Engineer: The target is a Crp/Fnr family transcriptional regulator from Mesorhizobium: MTLAPESNPKIQDTPPFRIPLSDADRAFLTGLGATLRRYAPHETIMRQGDDEGRAFIIHSGWSCVHTDLPDGERQIIDFPFSGDIIGLRAYQSPSYISLTSITKLIVFEVPAKALTAAVEHSPRLAGTFLSVAARQRAILVEHLTNVGRRRGAARAAHLLLEIGTRLGDGQRLASHYECPLTQYDLADALGMTAIHINRILKDLRELDLLSFRHRTVDFINLPATKKFAGFNPSYLLLERI

The starting minibinder is: MFFLLDKMSDEELEAELKTFKRMIEALAKYLVSPENPDPDYVLALIDFAREMVEAIKAVLRRQRRRRRRRR

Analyst: Every structure and binding outcome here is computed, with no experiment behind it.

Engineer: In the first round, would changing binder alanine 55 to glutamate alter binding? The alanine has no steady target contact.

Analyst: Yes, predicted binding is much stronger, and this becomes the template. Glu55 forms a salt bridge with target Arg137, probably supplying a charge pairing that alanine cannot.

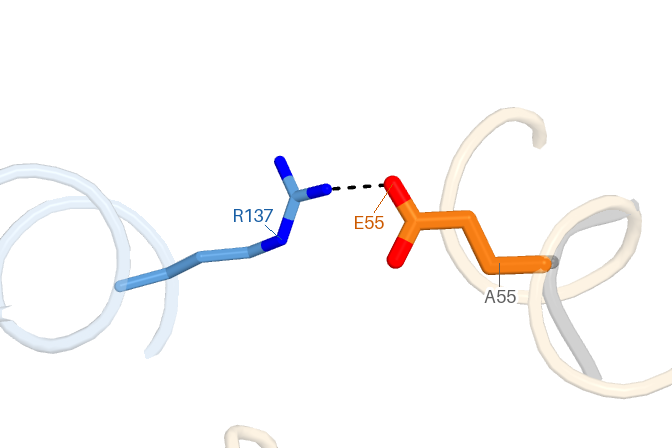
Alanine 55 to glutamate beside target Arg137, with the old side chain gray, the new orange and target residues blue. Throughout, dashed lines are the polar contacts of just the one model drawn; the discussion ignores those that don't recur across predictions.

Engineer: Binder Leu27 touches target Pro123, and binder Leu45 touches target Gly127, Leu130 and Ser131. True or false: leucine 27 to tyrosine with leucine 45 to serine strengthens binding.

Analyst: False; predicted binding is far weaker, with no reliable placement of the binder. Tyrosine may crowd the interface, or serine may leave a gap.

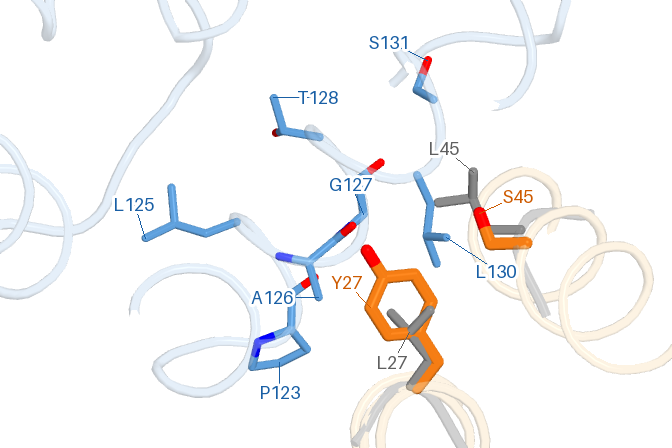
Leucine 27 to tyrosine and leucine 45 to serine, overlaid on the template near target Pro123 and Leu130.

Engineer: Binder Phe48 lies against target Leu130, Ala133, Ala134 and Arg137. Does phenylalanine 48 to leucine push affinity up or down?

Analyst: Sharply down, in the prediction. Leu48 keeps only Leu130 and Ala134, and neighboring contacts are lost too. Reduced coverage may contribute, though that need not be the whole explanation.

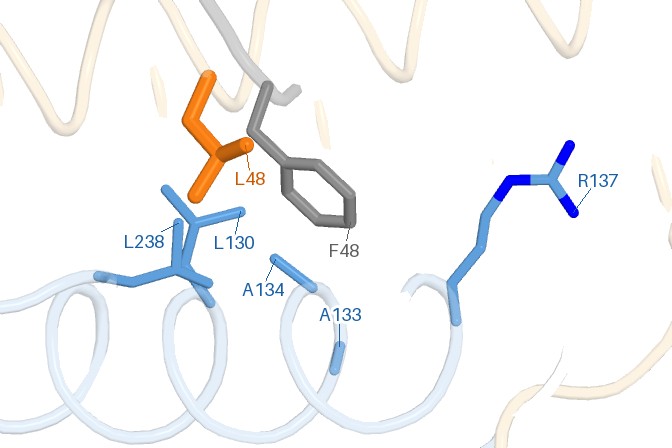
Phenylalanine 48 to leucine near target Leu130, Ala134 and Arg137.

Engineer: Binder Ala26 grazes target Pro123, and binder Asp38 grazes target Arg240 and Ile241. Do alanine 26 to isoleucine and aspartate 38 to glutamate together do anything?

Analyst: Yes, they strengthen predicted binding, and both enter the template. Ile26 nestles against target Glu120 and Pro123, while Glu38 has no lasting contact. Extra nonpolar packing is a plausible reason, but neither change is tested alone.

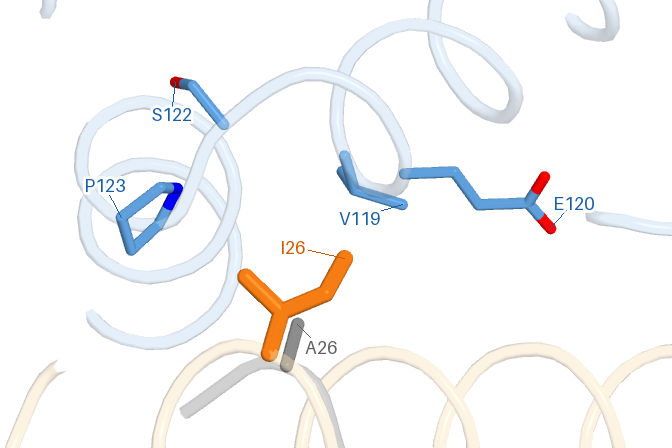
Alanine 26 to isoleucine near target Glu120 and Pro123.

Engineer: Binder Ala49 rests on target Leu130. Does alanine 49 to glutamate damage the interface?

Analyst: Yes, predicted binding suffers badly, and no dependable bound arrangement emerges. A longer, charged side chain probably fits poorly against that leucine.

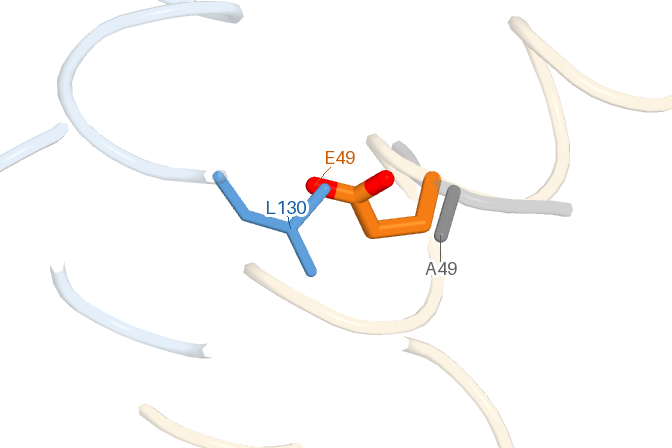
Alanine 49 to glutamate, overlaid on the template beside target Leu130.

Engineer: Which direction does binding move with binder leucine 45 to isoleucine? The leucine covers target Gly127, Leu130 and Ser131.

Analyst: Predicted binding stays flat, so the template keeps leucine. Ile45 retains Gly127 and Leu130 and trades Ser131 for target Leu238. Similar size and hydrophobicity seem sufficient.

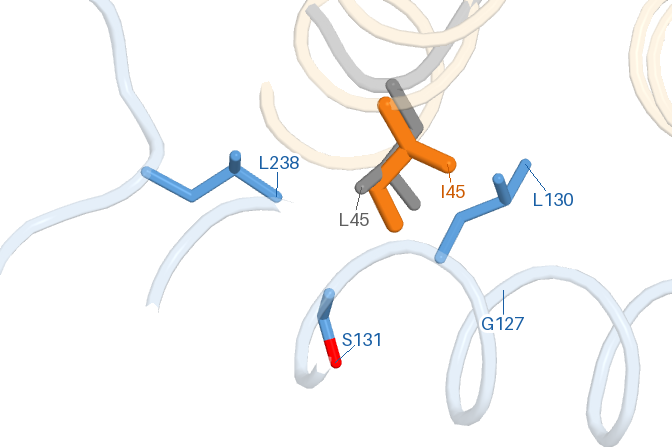
Leucine 45 to isoleucine near target Gly127, Leu130 and Leu238.

Engineer: Back at binder Ala49, against target Leu130, would alanine 49 to arginine bind any differently?

Analyst: Yes, far more weakly by prediction, with the binder's position uncertain. Both charges fare badly, suggesting a tight, nonpolar spot.

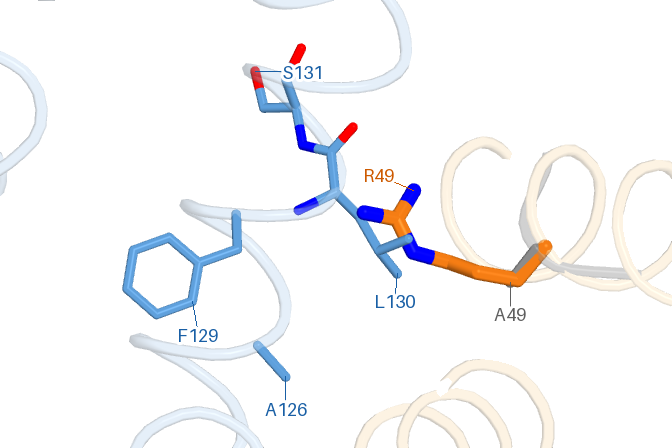
Alanine 49 to arginine, overlaid on the template near target Phe129 and Leu130.

Engineer: Binder Phe3 contacts target Ala133 and Arg137, and binder Glu11 contacts target Tyr91. True or false: phenylalanine 3 to leucine with glutamate 11 to glutamine strengthens binding.

Analyst: False; predicted binding is essentially unchanged, and neither is kept. Leu3 loses steady contact, while Gln11 adds a hydrogen bond to Tyr91. The effects may cancel.

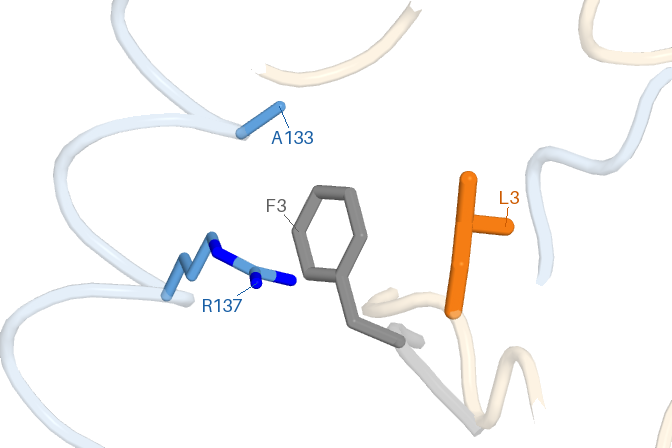
Phenylalanine 3 to leucine near target Ala133 and Arg137.

Engineer: Binder Glu16 touches target Ala90 and hydrogen-bonds to its backbone. Does glutamate 16 to lysine raise or lower affinity?

Analyst: Neither, the prediction suggests, so glutamate stays. Lys16 only brushes target Leu88 and Ala90. The hydrogen bond seems dispensable, or new contacts elsewhere compensate.

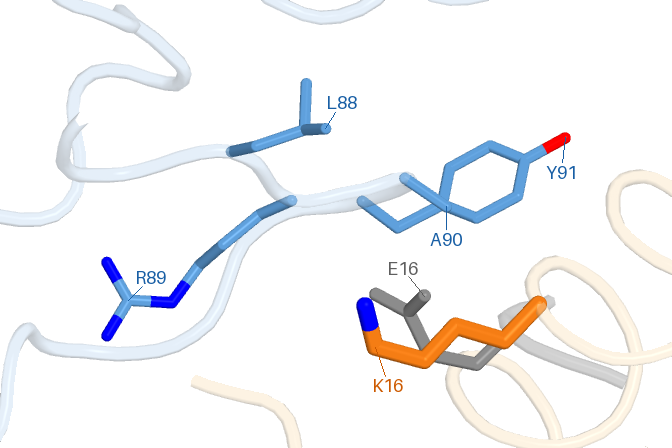
Glutamate 16 to lysine near target Leu88 and Ala90.

Engineer: Does binder leucine 45 to glutamate do anything? That leucine still sits on target Gly127, Leu130 and Ser131.

Analyst: Yes, it greatly weakens predicted binding, leaving no convincing complex. Since isoleucine is tolerated, the likely cost is burying a charge on a largely nonpolar surface.

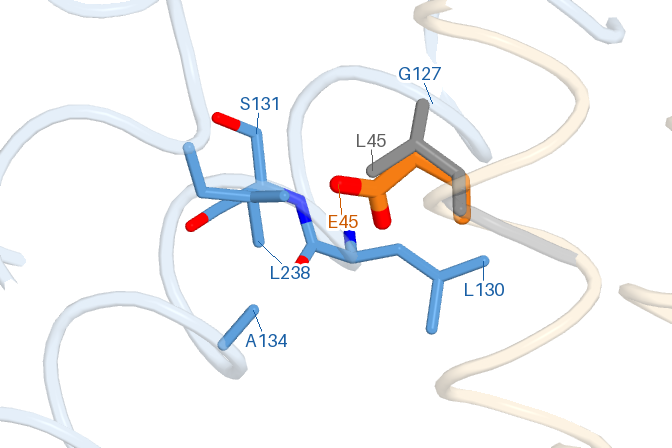
Leucine 45 to glutamate, overlaid on the template near target Gly127, Leu130 and Ser131.

Engineer: Binder Glu12 touches target Tyr91 and hydrogen-bonds to target Ser93 and Tyr96. Binder Phe48 spans target Leu130, Ala133, Ala134 and Arg137. Do glutamate 12 to glutamine and phenylalanine 48 to methionine damage the interface?

Analyst: Yes, modelled binding suffers heavily. Gln12 loses the Tyr96 hydrogen bond, and Met48 reaches only Ala134. Either loss could matter.

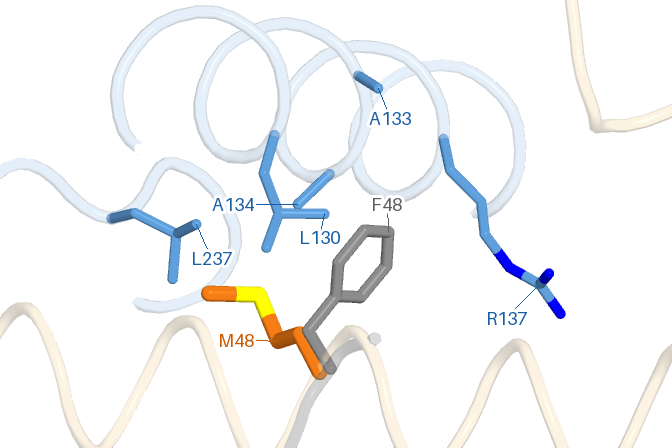
Phenylalanine 48 to methionine near target Leu130, Ala134 and Arg137.

Engineer: Which way does binding move with binder glutamate 16 to aspartate plus phenylalanine 48 to serine? Glu16 bonds to target Ala90's backbone, and Phe48 covers that same patch.

Analyst: Nowhere, by prediction, and the template stands. Asp16 keeps the hydrogen bond, while Ser48 merely skims target Ala134 and Leu238. Binder Met52 picks up Ala134, but the contacts don't explain why this pair is tolerated when leucine 48 is not.

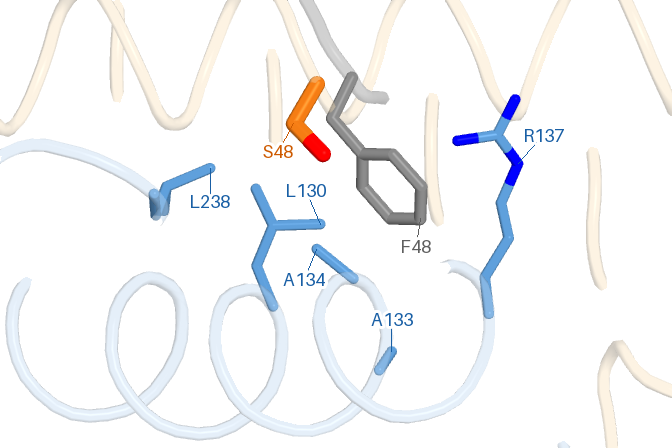
Phenylalanine 48 to serine near target Ala134 and Leu238.

Engineer: Binder Ile26 meets target Glu120 and Pro123, and binder Phe48 meets target Leu130, Ala133, Ala134 and Arg137. Would isoleucine 26 to tyrosine with phenylalanine 48 to asparagine bind differently?

Analyst: Yes, predicted binding is much weaker, with no trustworthy docking. Tyrosine may be too bulky, or asparagine poorly suited; this round can't separate them.

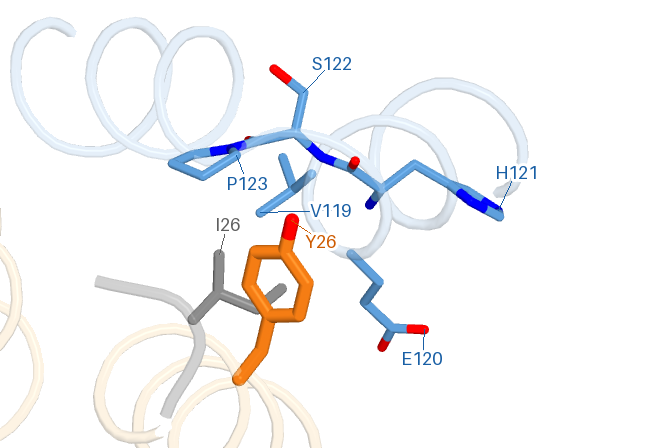
Isoleucine 26 to tyrosine near target Glu120 and Pro123.

Engineer: Binder Glu11 leans on target Tyr91. True or false: glutamate 11 to glutamine alone strengthens binding.

Analyst: True, predicted binding improves, and Gln11 joins the template. It keeps the packing and adds a hydrogen bond to Tyr91, perhaps because an amide can donate as well as accept. Leu3 apparently masked this gain earlier.

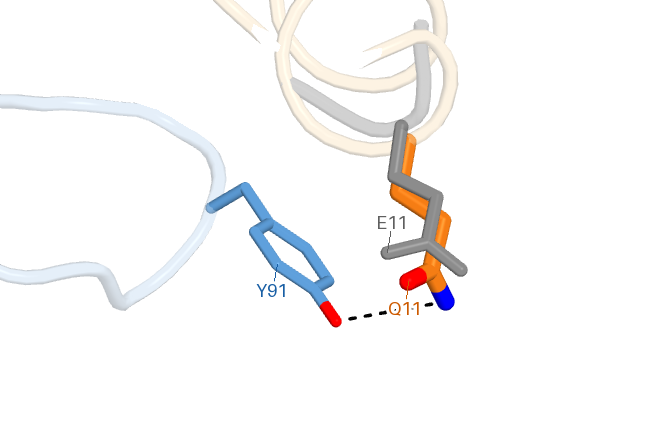
Glutamate 11 to glutamine beside target Tyr91.

Engineer: Binder Thr19 touches and hydrogen-bonds to target Glu120. Does threonine 19 to valine push affinity up or down?

Analyst: Neither direction, as modelled, so threonine remains. Val19 lacks the hydroxyl and settles against target Ala90 instead, which may offset the lost bond.

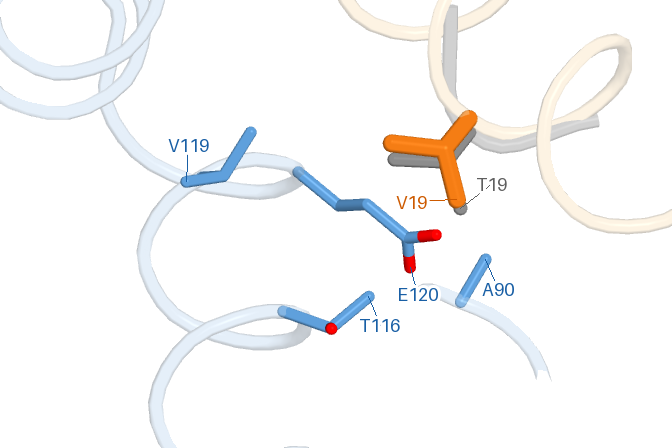
Threonine 19 to valine near target Ala90 and Glu120.

Engineer: Binder Gln11 has its packing and hydrogen bond with target Tyr91. Does glutamine 11 to aspartate do anything?

Analyst: Yes, it weakens predicted binding. Asp11 still touches Tyr91 but, like glutamate, makes no hydrogen bond there, suggesting the neutral amide matters.

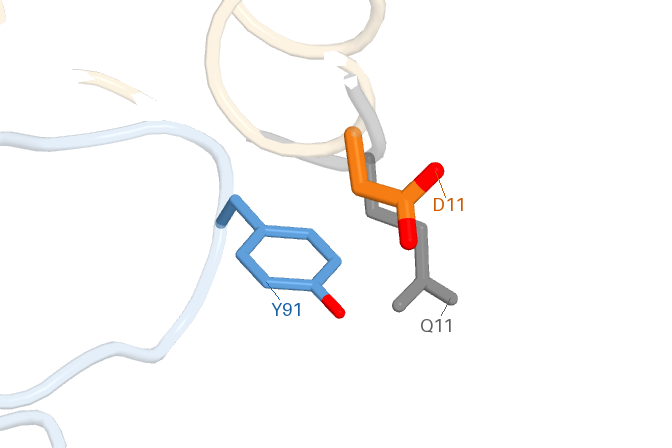
Glutamine 11 to aspartate beside target Tyr91.

Engineer: Binder Phe2 just reaches target Leu88, and binder Phe3 now lies on target Gln136, Arg137 and Leu140. Do phenylalanine 2 to threonine and phenylalanine 3 to leucine damage the interface?

Analyst: Yes, binding is expected to suffer. Thr2 has no persistent contact, and Leu3 loses Gln136. Less aromatic surface may be responsible, consistent with the earlier hint against Leu3, though neither change is isolated.

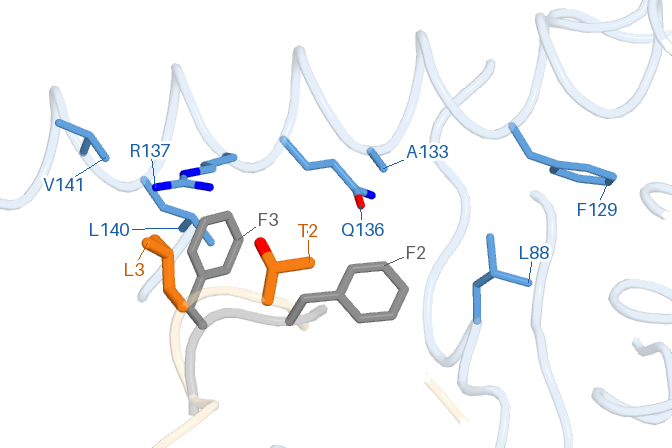
Phenylalanine 2 to threonine and phenylalanine 3 to leucine near target Leu88, Gln136 and Leu140.

Engineer: Which direction does binding move with binder threonine 19 to asparagine, given threonine's hydrogen bond to target Glu120?

Analyst: It stays level in the prediction, and the change is not kept. Like valine, Asn19 contacts target Ala90 instead, so the Glu120 bond seems optional.

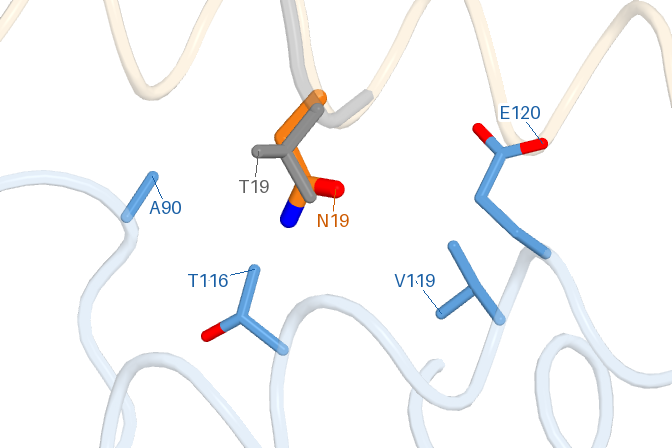
Threonine 19 to asparagine near target Ala90 and Glu120.

Engineer: Which design is best overall?

Analyst: The template carrying Gln11, Ile26, Glu38 and Glu55, which has a confidently modelled interface and is predicted to bind far better than the start: MFFLLDKMSDQELEAELKTFKRMIEILAKYLVSPENPEPDYVLALIDFAREMVEEIKAVLRRQRRRRRRRR

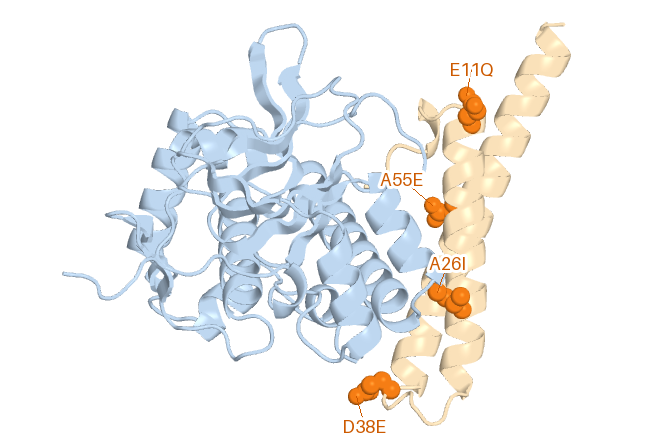
The final complex, with the target pale blue, the binder pale orange and the changed side chains as orange spheres.

Engineer: What does this target want from a binder?

Analyst: The predictions favor a nonpolar core around target Leu130, made by binder Phe20, Met23, Leu45, Phe48 and Ala49. Position 45 takes leucine or isoleucine, and 49 appears to need something small. Phenylalanine is the safest choice at 48, although serine is tolerated alongside Asp16. Binder Ile26 extends the packing around target Pro123, with its gain shared with Glu38, and Phe3 seems worth keeping near target Leu140.

At the edges, they favor glutamate at binder position 55 for target Arg137 and glutamine at 11 for target Tyr91, while positions 16 and 19 are forgiving. They argue against charges at binder position 49, glutamate at 45, leucine at 48 and acids at 11. Tyrosine at 26 or 27 is suspect, but only on evidence from paired changes.